# Swapping side chains on a nanobody against a Polyangium helix-turn-helix protein

The target was a helix-turn-helix protein from Polyangium: MSEHEKEPPSTPAVLTDEQAARVRERLERFARGTSVRIAARSLGYARRYMHAVIAGEIRPSVHFAAQVARVTRVDLAALLGLPGAAP

The starting nanobody, numbered sequentially along its chain, was: QVQLQESGGGLVQAGGSLRLSCAASGTTVSTNIMGWYRQAPGKEREFVAAILGPNVTLYADSVKGRFTISRDNAKNTVYLQMNSLKPEDTAVYYCAVERPGPSTGRDYAYWGQGTQVTVSS

This is the structural model for those sequences.
Amino acid sequence: MSEHEKEPPSTPAVLTDEQAARVRERLERFARGTSVRIAARSLGYARRYMHAVIAGEIRPSVHFAAQVARVTRVDLAALLGLPGAAP
Amino acid sequence: QVQLQESGGGLVQAGGSLRLSCAASGTTVSTNIMGWYRQAPGKEREFVAAILGPNVTLYADSVKGRFTISRDNAKNTVYLQMNSLKPEDTAVYYCAVERPGPSTGRDYAYWGQGTQVTVSS
Repeated sequence: MSEHEKEPPSTPAVLTDEQAARVRERLERFARGTSVRIAARSLGYARRYMHAVIAGEIRPSVHFAAQVARVTRVDLAALLGLPGAAP
Repeated sequence: QVQLQESGGGLVQAGGSLRLSCAASGTTVSTNIMGWYRQAPGKEREFVAAILGPNVTLYADSVKGRFTISRDNAKNTVYLQMNSLKPEDTAVYYCAVERPGPSTGRDYAYWGQGTQVTVSS
């Protein structure tokens, strides 16, 4: 192990399990209608990262969730199931 | 270059209140996802609150109803109002902005230096 080669720390988990599942489901629908490659390009994320999120290997970040909402044209609060969001 | 400077920490008795401030430069609080995180001795840094848009906020379950995140876009500053403080809220509090990495497709946080909050019983 080398302290000189530390990666920048990732942001600690922000989304709950339920919120992350909502983001994954929305992403999966979009990728099914197109492809993982096209979805990754649209969101501005690497294809490996997309696969990892879809597979449940990593939890989506809040920035990622915001991009899914933007690209798939849904209100972010509604995507996350926040109180007061229109159904 | 992004610089975040936290202030407003201190020593407070349980049940008390504090307001933390995070002055940002090199980034715009209104167009970025800003958050507060904390780290207690011997524990991993954990999420506290984030402001995702004009009316979209998230809170950790442990602080819901007690803490409020807000921002003043004209001052390019994010706040954390902390009420009903408990000893378990004792930690260094960090302001952060989440940004995508330019070439990796991973998100990164830029962190402030932190401000100590100590809640005595």

Every structure and binding outcome here was predicted, with no affinity measurements behind it.

## Candidate 1

I33K, L52V, R106K and A109L: predicted binding deteriorated sharply versus the starting design, which remained the running best. The binder's Ile33 had rested against target Val62 and His63, and its Leu52 against Val62 and Leu76. The variant had no reliable pose. A charged lysine may have suited that largely nonpolar patch poorly, though four simultaneous swaps left the cause open.

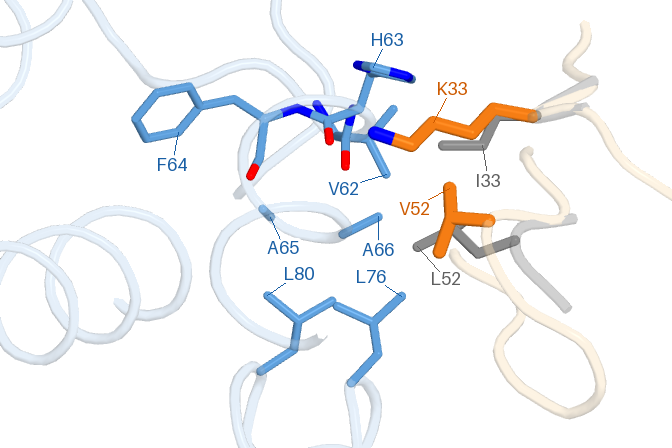
I33K and L52V laid onto the earlier pose near target Val62, His63 and Leu76, with old side chains gray, new ones orange and target residues blue. Here and below, any dashes link polar atoms that lie close in one sampled model; some don't hold up in repeat predictions, and the text doesn't count them.

## Candidate 2

With E98Y, P100N, G105F and D107K in place, predicted binding fell steeply. In the binder's CDR3 loop, Glu98 had hydrogen-bonded to the backbone of target His63, Pro100 had packed against His63, and Asp107 had bonded to target Tyr45 and Ser61. Removing both carboxylates plausibly dismantled this network.

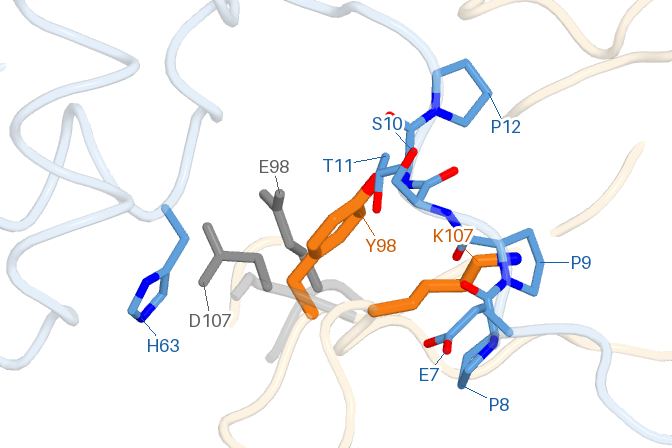
D107K and E98Y overlaid on the earlier pose, with target Thr11, Pro12 and His63.

## Candidate 3

L58F, E98F, P100T and D107L were expected to lower affinity greatly. The binder's Leu58 had leaned on target Leu82. No dependable pose emerged, but the nonpolar side chains at binder positions 98 and 107 could not have reproduced the old hydrogen bonds.

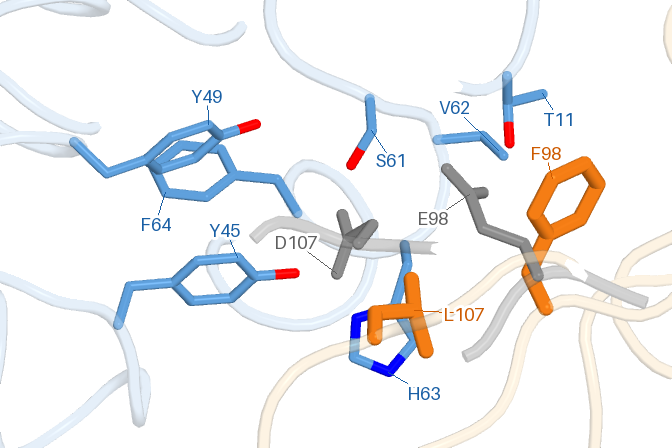
D107L and E98F placed on the earlier pose beside target Tyr45, Ser61 and His63.

## Candidate 4

I33T, L58V, E98F and P100L versus the running best: much weaker, by prediction. The new contacts could not be established. The binder kept Asp107, but lost the glutamate that bonded to target His63, while smaller side chains at 33 and 58 may have loosened packing against target Val62 and Leu82.

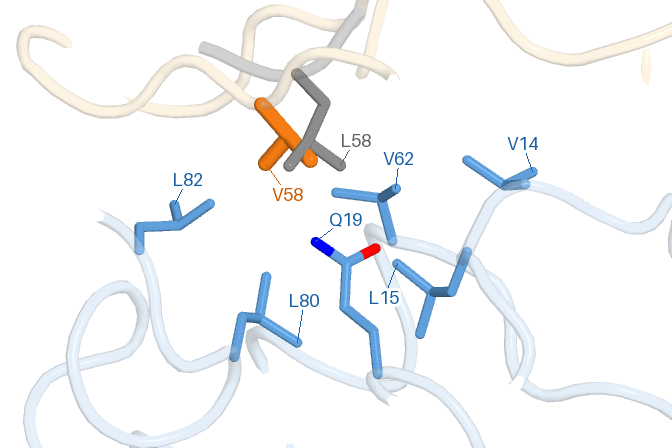
L58V with target Val62, Leu80 and Leu82.

## Candidate 5

For the binder carrying I33V, L52F, R106K and Y108W, modelled association was strongly disfavored. Its Arg106 and Tyr108 had only grazed the target around Pro8. Phenylalanine might have crowded the spot where binder Leu52 met target Val62 and Leu76, but no trustworthy pose was available to check this.

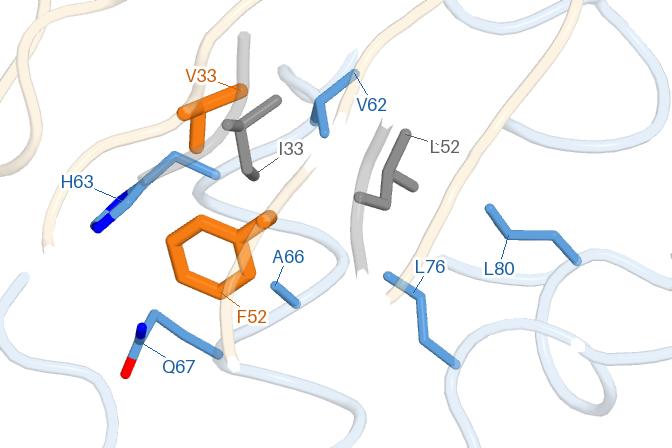
L52F and I33V near target Val62, His63 and Leu76.

## Candidate 6

L58K, G105N, R106K and D107Y: computed binding deteriorated badly, leaving no clear pose. Lysine brought a charge to the binder position that had packed against target Leu82, and tyrosine replaced the compact aspartate bonded to target Tyr45 and Ser61. Either could have contributed.

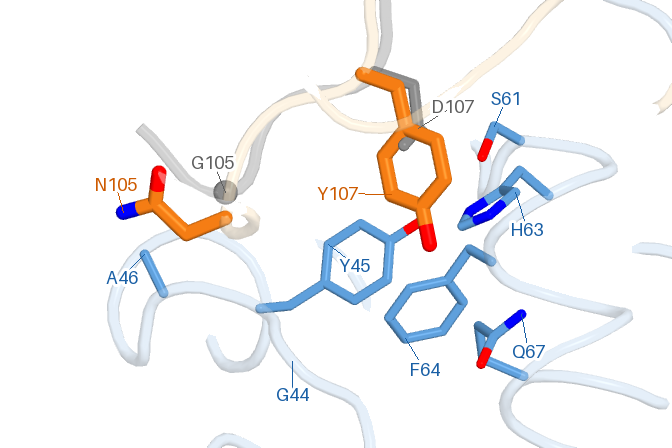
D107Y and G105N superimposed on the earlier pose near target Tyr45, Ala46 and Ser61.

## Candidate 7

With I33H, E98H, G105K and D107F in place, predicted binding dropped far below the running best. The binder's Ile33, Glu98 and Asp107 had all contacted target His63. Changing them together may have disturbed that residue's whole surroundings, though the variant's placement was uncertain.

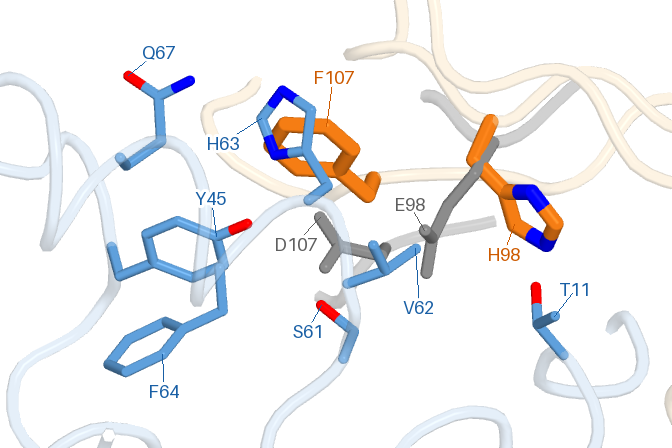
D107F and E98H laid onto the earlier pose around target Tyr45, Ser61 and His63.

## Candidate 8

L58K and G105A were expected to cut affinity sharply. The binder's Gly105 had merely brushed target Tyr45, Ala46 and Tyr49, but glycine allows backbone shapes that even alanine resists. With no settled pose, a strained loop and a charge beside target Leu82 were both plausible explanations.

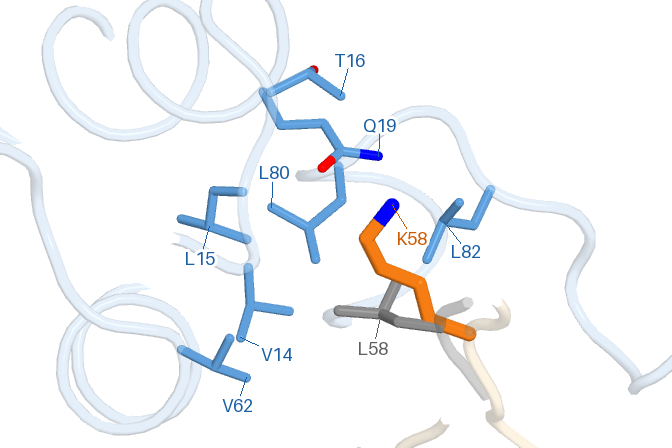
L58K among target Val14, Leu80 and Leu82.

## Candidate 9

I33T, V56A, L58F and G105V versus the running best: far weaker in the prediction. The binder's Val56 had made only glancing contact with target Ala77 and Leu82. Reshaped nonpolar contacts at binder positions 33 and 58, or a stiff valine in place of glycine, may have mattered more, but the new geometry was unresolved.

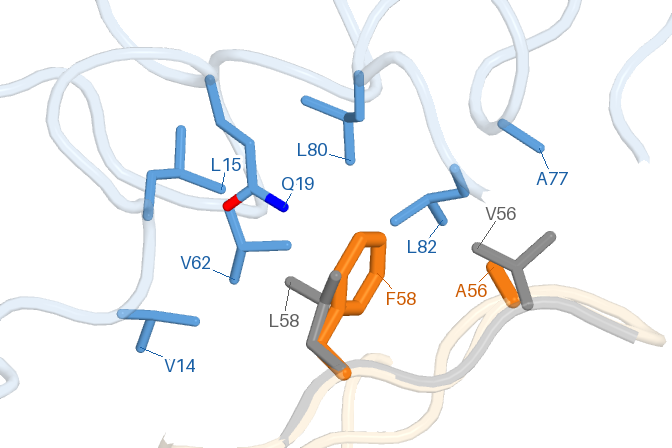
L58F and V56A overlaid on the earlier pose by target Ala77, Leu80 and Leu82.

## Candidate 10

For the binder carrying T57M, L58F, G105N and D107G, predicted association was heavily disfavored. Its Thr57 had only skimmed target Leu82, the packing partner of binder Leu58. No convincing pose appeared, and glycine at 107 offered no side chain to bond with target Tyr45 or Ser61.

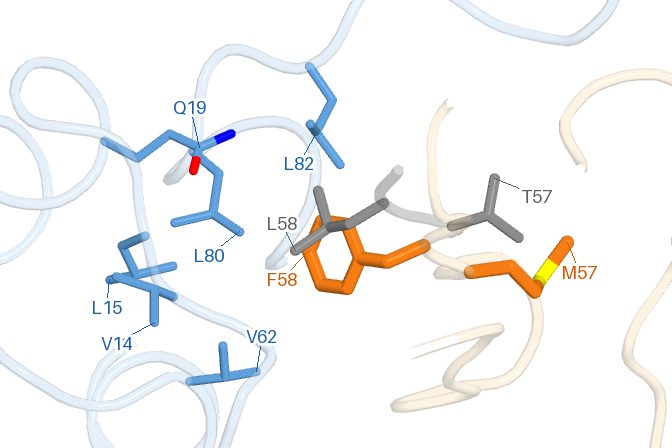
L58F and T57M near target Val62, Leu80 and Leu82.

## Candidate 11

R106S and D107R: predicted binding held roughly steady, and the starting design stayed the running best. The binder's Arg107 packed against target Tyr45 and His63 without the aspartate's hydrogen bonds, while its Ser106 found no lasting partner. The pose shifted, and binder Pro100 lost its contact with target His63. Asp107 was therefore replaceable in this setting, perhaps because arginine's long side chain supported a different fit.

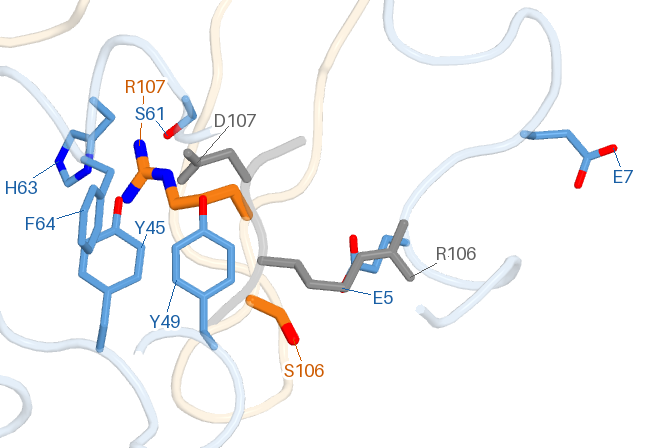
D107R and R106S with target Tyr45, Ser61 and His63.

## Candidate 12

With I33V and D107Y in place, predicted binding fell, plainly though less steeply than in the earlier losses. Valine trimmed the side chain facing target Val62 and His63. Tyrosine's rigid ring may have fitted near target Tyr45 less readily than a small aspartate or flexible arginine, but the pose was too uncertain to tell.

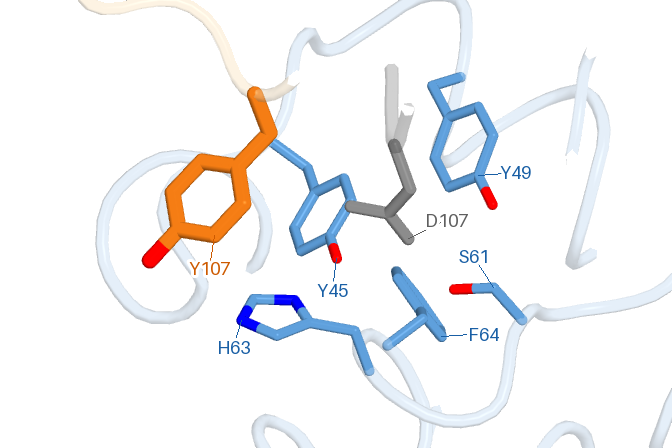
D107Y placed on the earlier pose beside target Tyr45, Tyr49 and Ser61.

## Candidate 13

V56F, G105Y, R106K and D107Y were expected to weaken affinity severely. The binder gained three aromatic rings, two at positions that had faced target Tyr45. Crowding was a reasonable guess, although no reliable complex supported it.

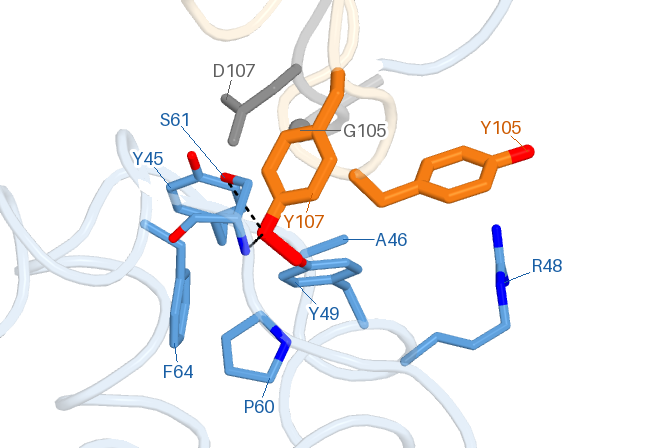
D107Y and G105Y near target Tyr45, Ala46 and Tyr49.

## Candidate 14

L58G and G105R versus the running best: much weaker as modelled, with no well-defined pose. One swap deleted the side chain that met target Leu82, and the other added bulk and charge near target Ala46. As in candidate 8, the two effects could not be separated.

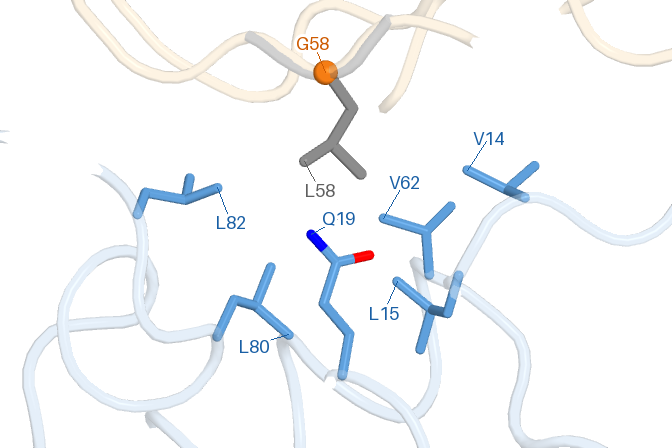
L58G superimposed on the earlier pose near target Val62, Leu80 and Leu82.

## Candidate 15

For the binder carrying N32D, L52V, R106L and A109H, predicted association was favored over the running best, and all four swaps were carried forward. Its His109 packed against target Thr11, which alanine had scarcely reached, and its Val52 kept the contacts with target Val62 and Leu76. Binder Asp32 and Leu106 had no consistent partners. The fuller contact with Thr11 may have helped, though no swap was tested alone.

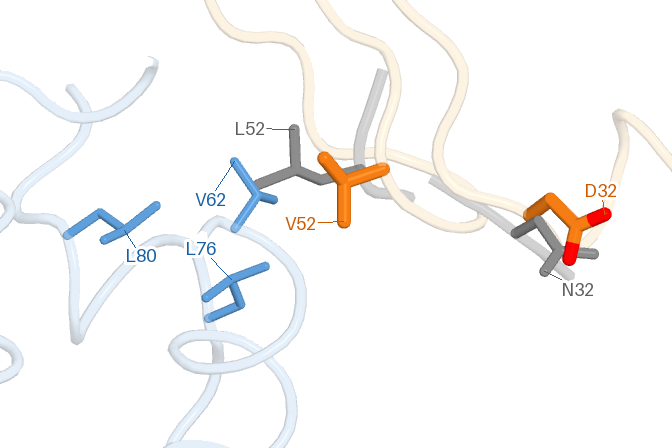
L52V and N32D with target Val62, Leu76 and Leu80.

## Candidate 16

L58M, E98M, Y108P and Y110N: computed binding deteriorated greatly versus the new running best, so these swaps were dropped. The binder's Leu58 had sat against target Val62 and Leu82, and its Tyr108 against target His4. No firm pose emerged. Methionine could not replace Glu98's hydrogen bond to the target backbone, and proline may have distorted CDR3.

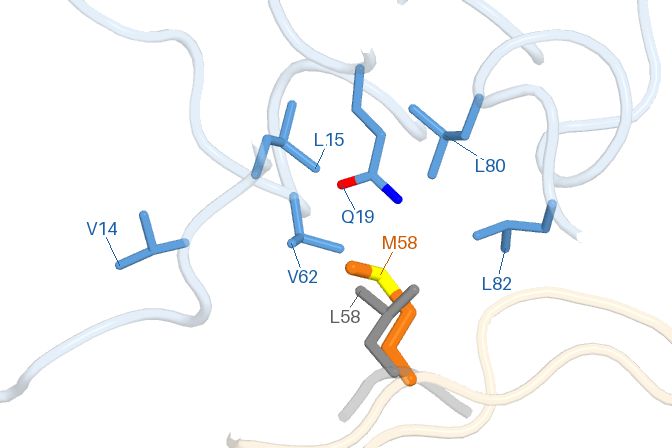
L58M beside target Val62, Leu80 and Leu82.

## Candidate 17

With I33V and P100L in place, predicted binding rose sharply, and both swaps joined the running best. The binder's Val33 still met target Val62 and His63. Its Leu100 lay against target Gly44 and Tyr45, whereas proline had touched His63.

Nearby, binder Glu98 gained packing against target His63, and binder Gly105 formed a backbone-to-backbone hydrogen bond with target Ala46. The binder's Asp107 added a hydrogen bond to target Tyr49 while losing its packing against Ser61. Removing proline's constraint may have let CDR3 settle more closely. Both swaps had appeared in losing combinations, so their value may have depended on the accompanying residues.

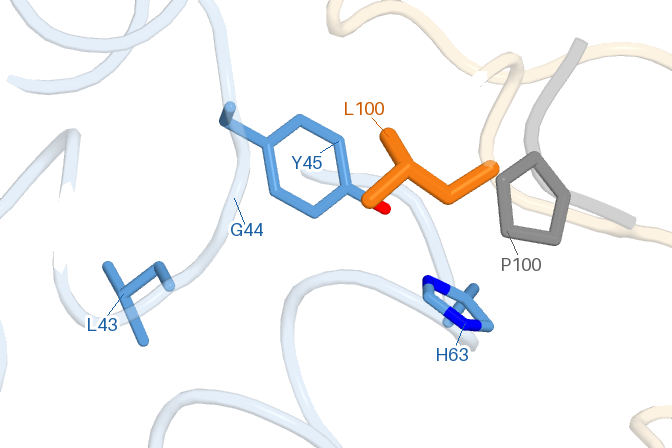
P100L with target Leu43, Gly44, Tyr45 and His63.

## The resulting design

Candidate 17 was the best overall, predicted to bind far better than the start. It carried N32D, I33V, L52V, P100L, R106L and A109H: QVQLQESGGGLVQAGGSLRLSCAASGTTVSTDVMGWYRQAPGKEREFVAAIVGPNVTLYADSVKGRFTISRDNAKNTVYLQMNSLKPEDTAVYYCAVERLGPSTGLDYHYWGQGTQVTVSS

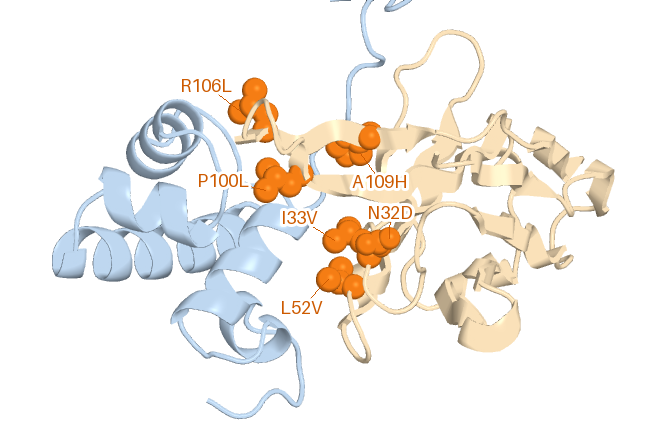
The whole final complex, with the target pale blue, the binder pale orange and side chains that differ from the start as orange spheres.

## What this target wants from a binder

The predictions favored modest aliphatic side chains over target Val62, His63, Leu76, Ala77 and Leu82, supplied by the binder's Val33, Val52, Val56 and Leu58. The framework aromatics Tyr37 and Phe47 together covered target Pro12 and Val14, with binder His109 against target Thr11.

In CDR3, they favored a mix of packing and hydrogen bonding. The binder's Leu100 lay against target Gly44 and Tyr45, and its Leu106 now reached target Tyr49. Its Glu98 bonded to the backbone of target Val62 and His63, its Gly105 to the backbone of target Ala46, and its Asp107 to target Tyr45, Tyr49 and Ser61.

The predictions disfavored every candidate that replaced binder Leu58, Glu98 or Gly105, or put a polar residue at 33, although those swaps always came with others. At 107, only arginine, paired with R106S, roughly matched aspartate. Overall, they favored keeping those anchors and the loop's glycine, and avoiding extra charge or aromatic bulk against the nonpolar patch.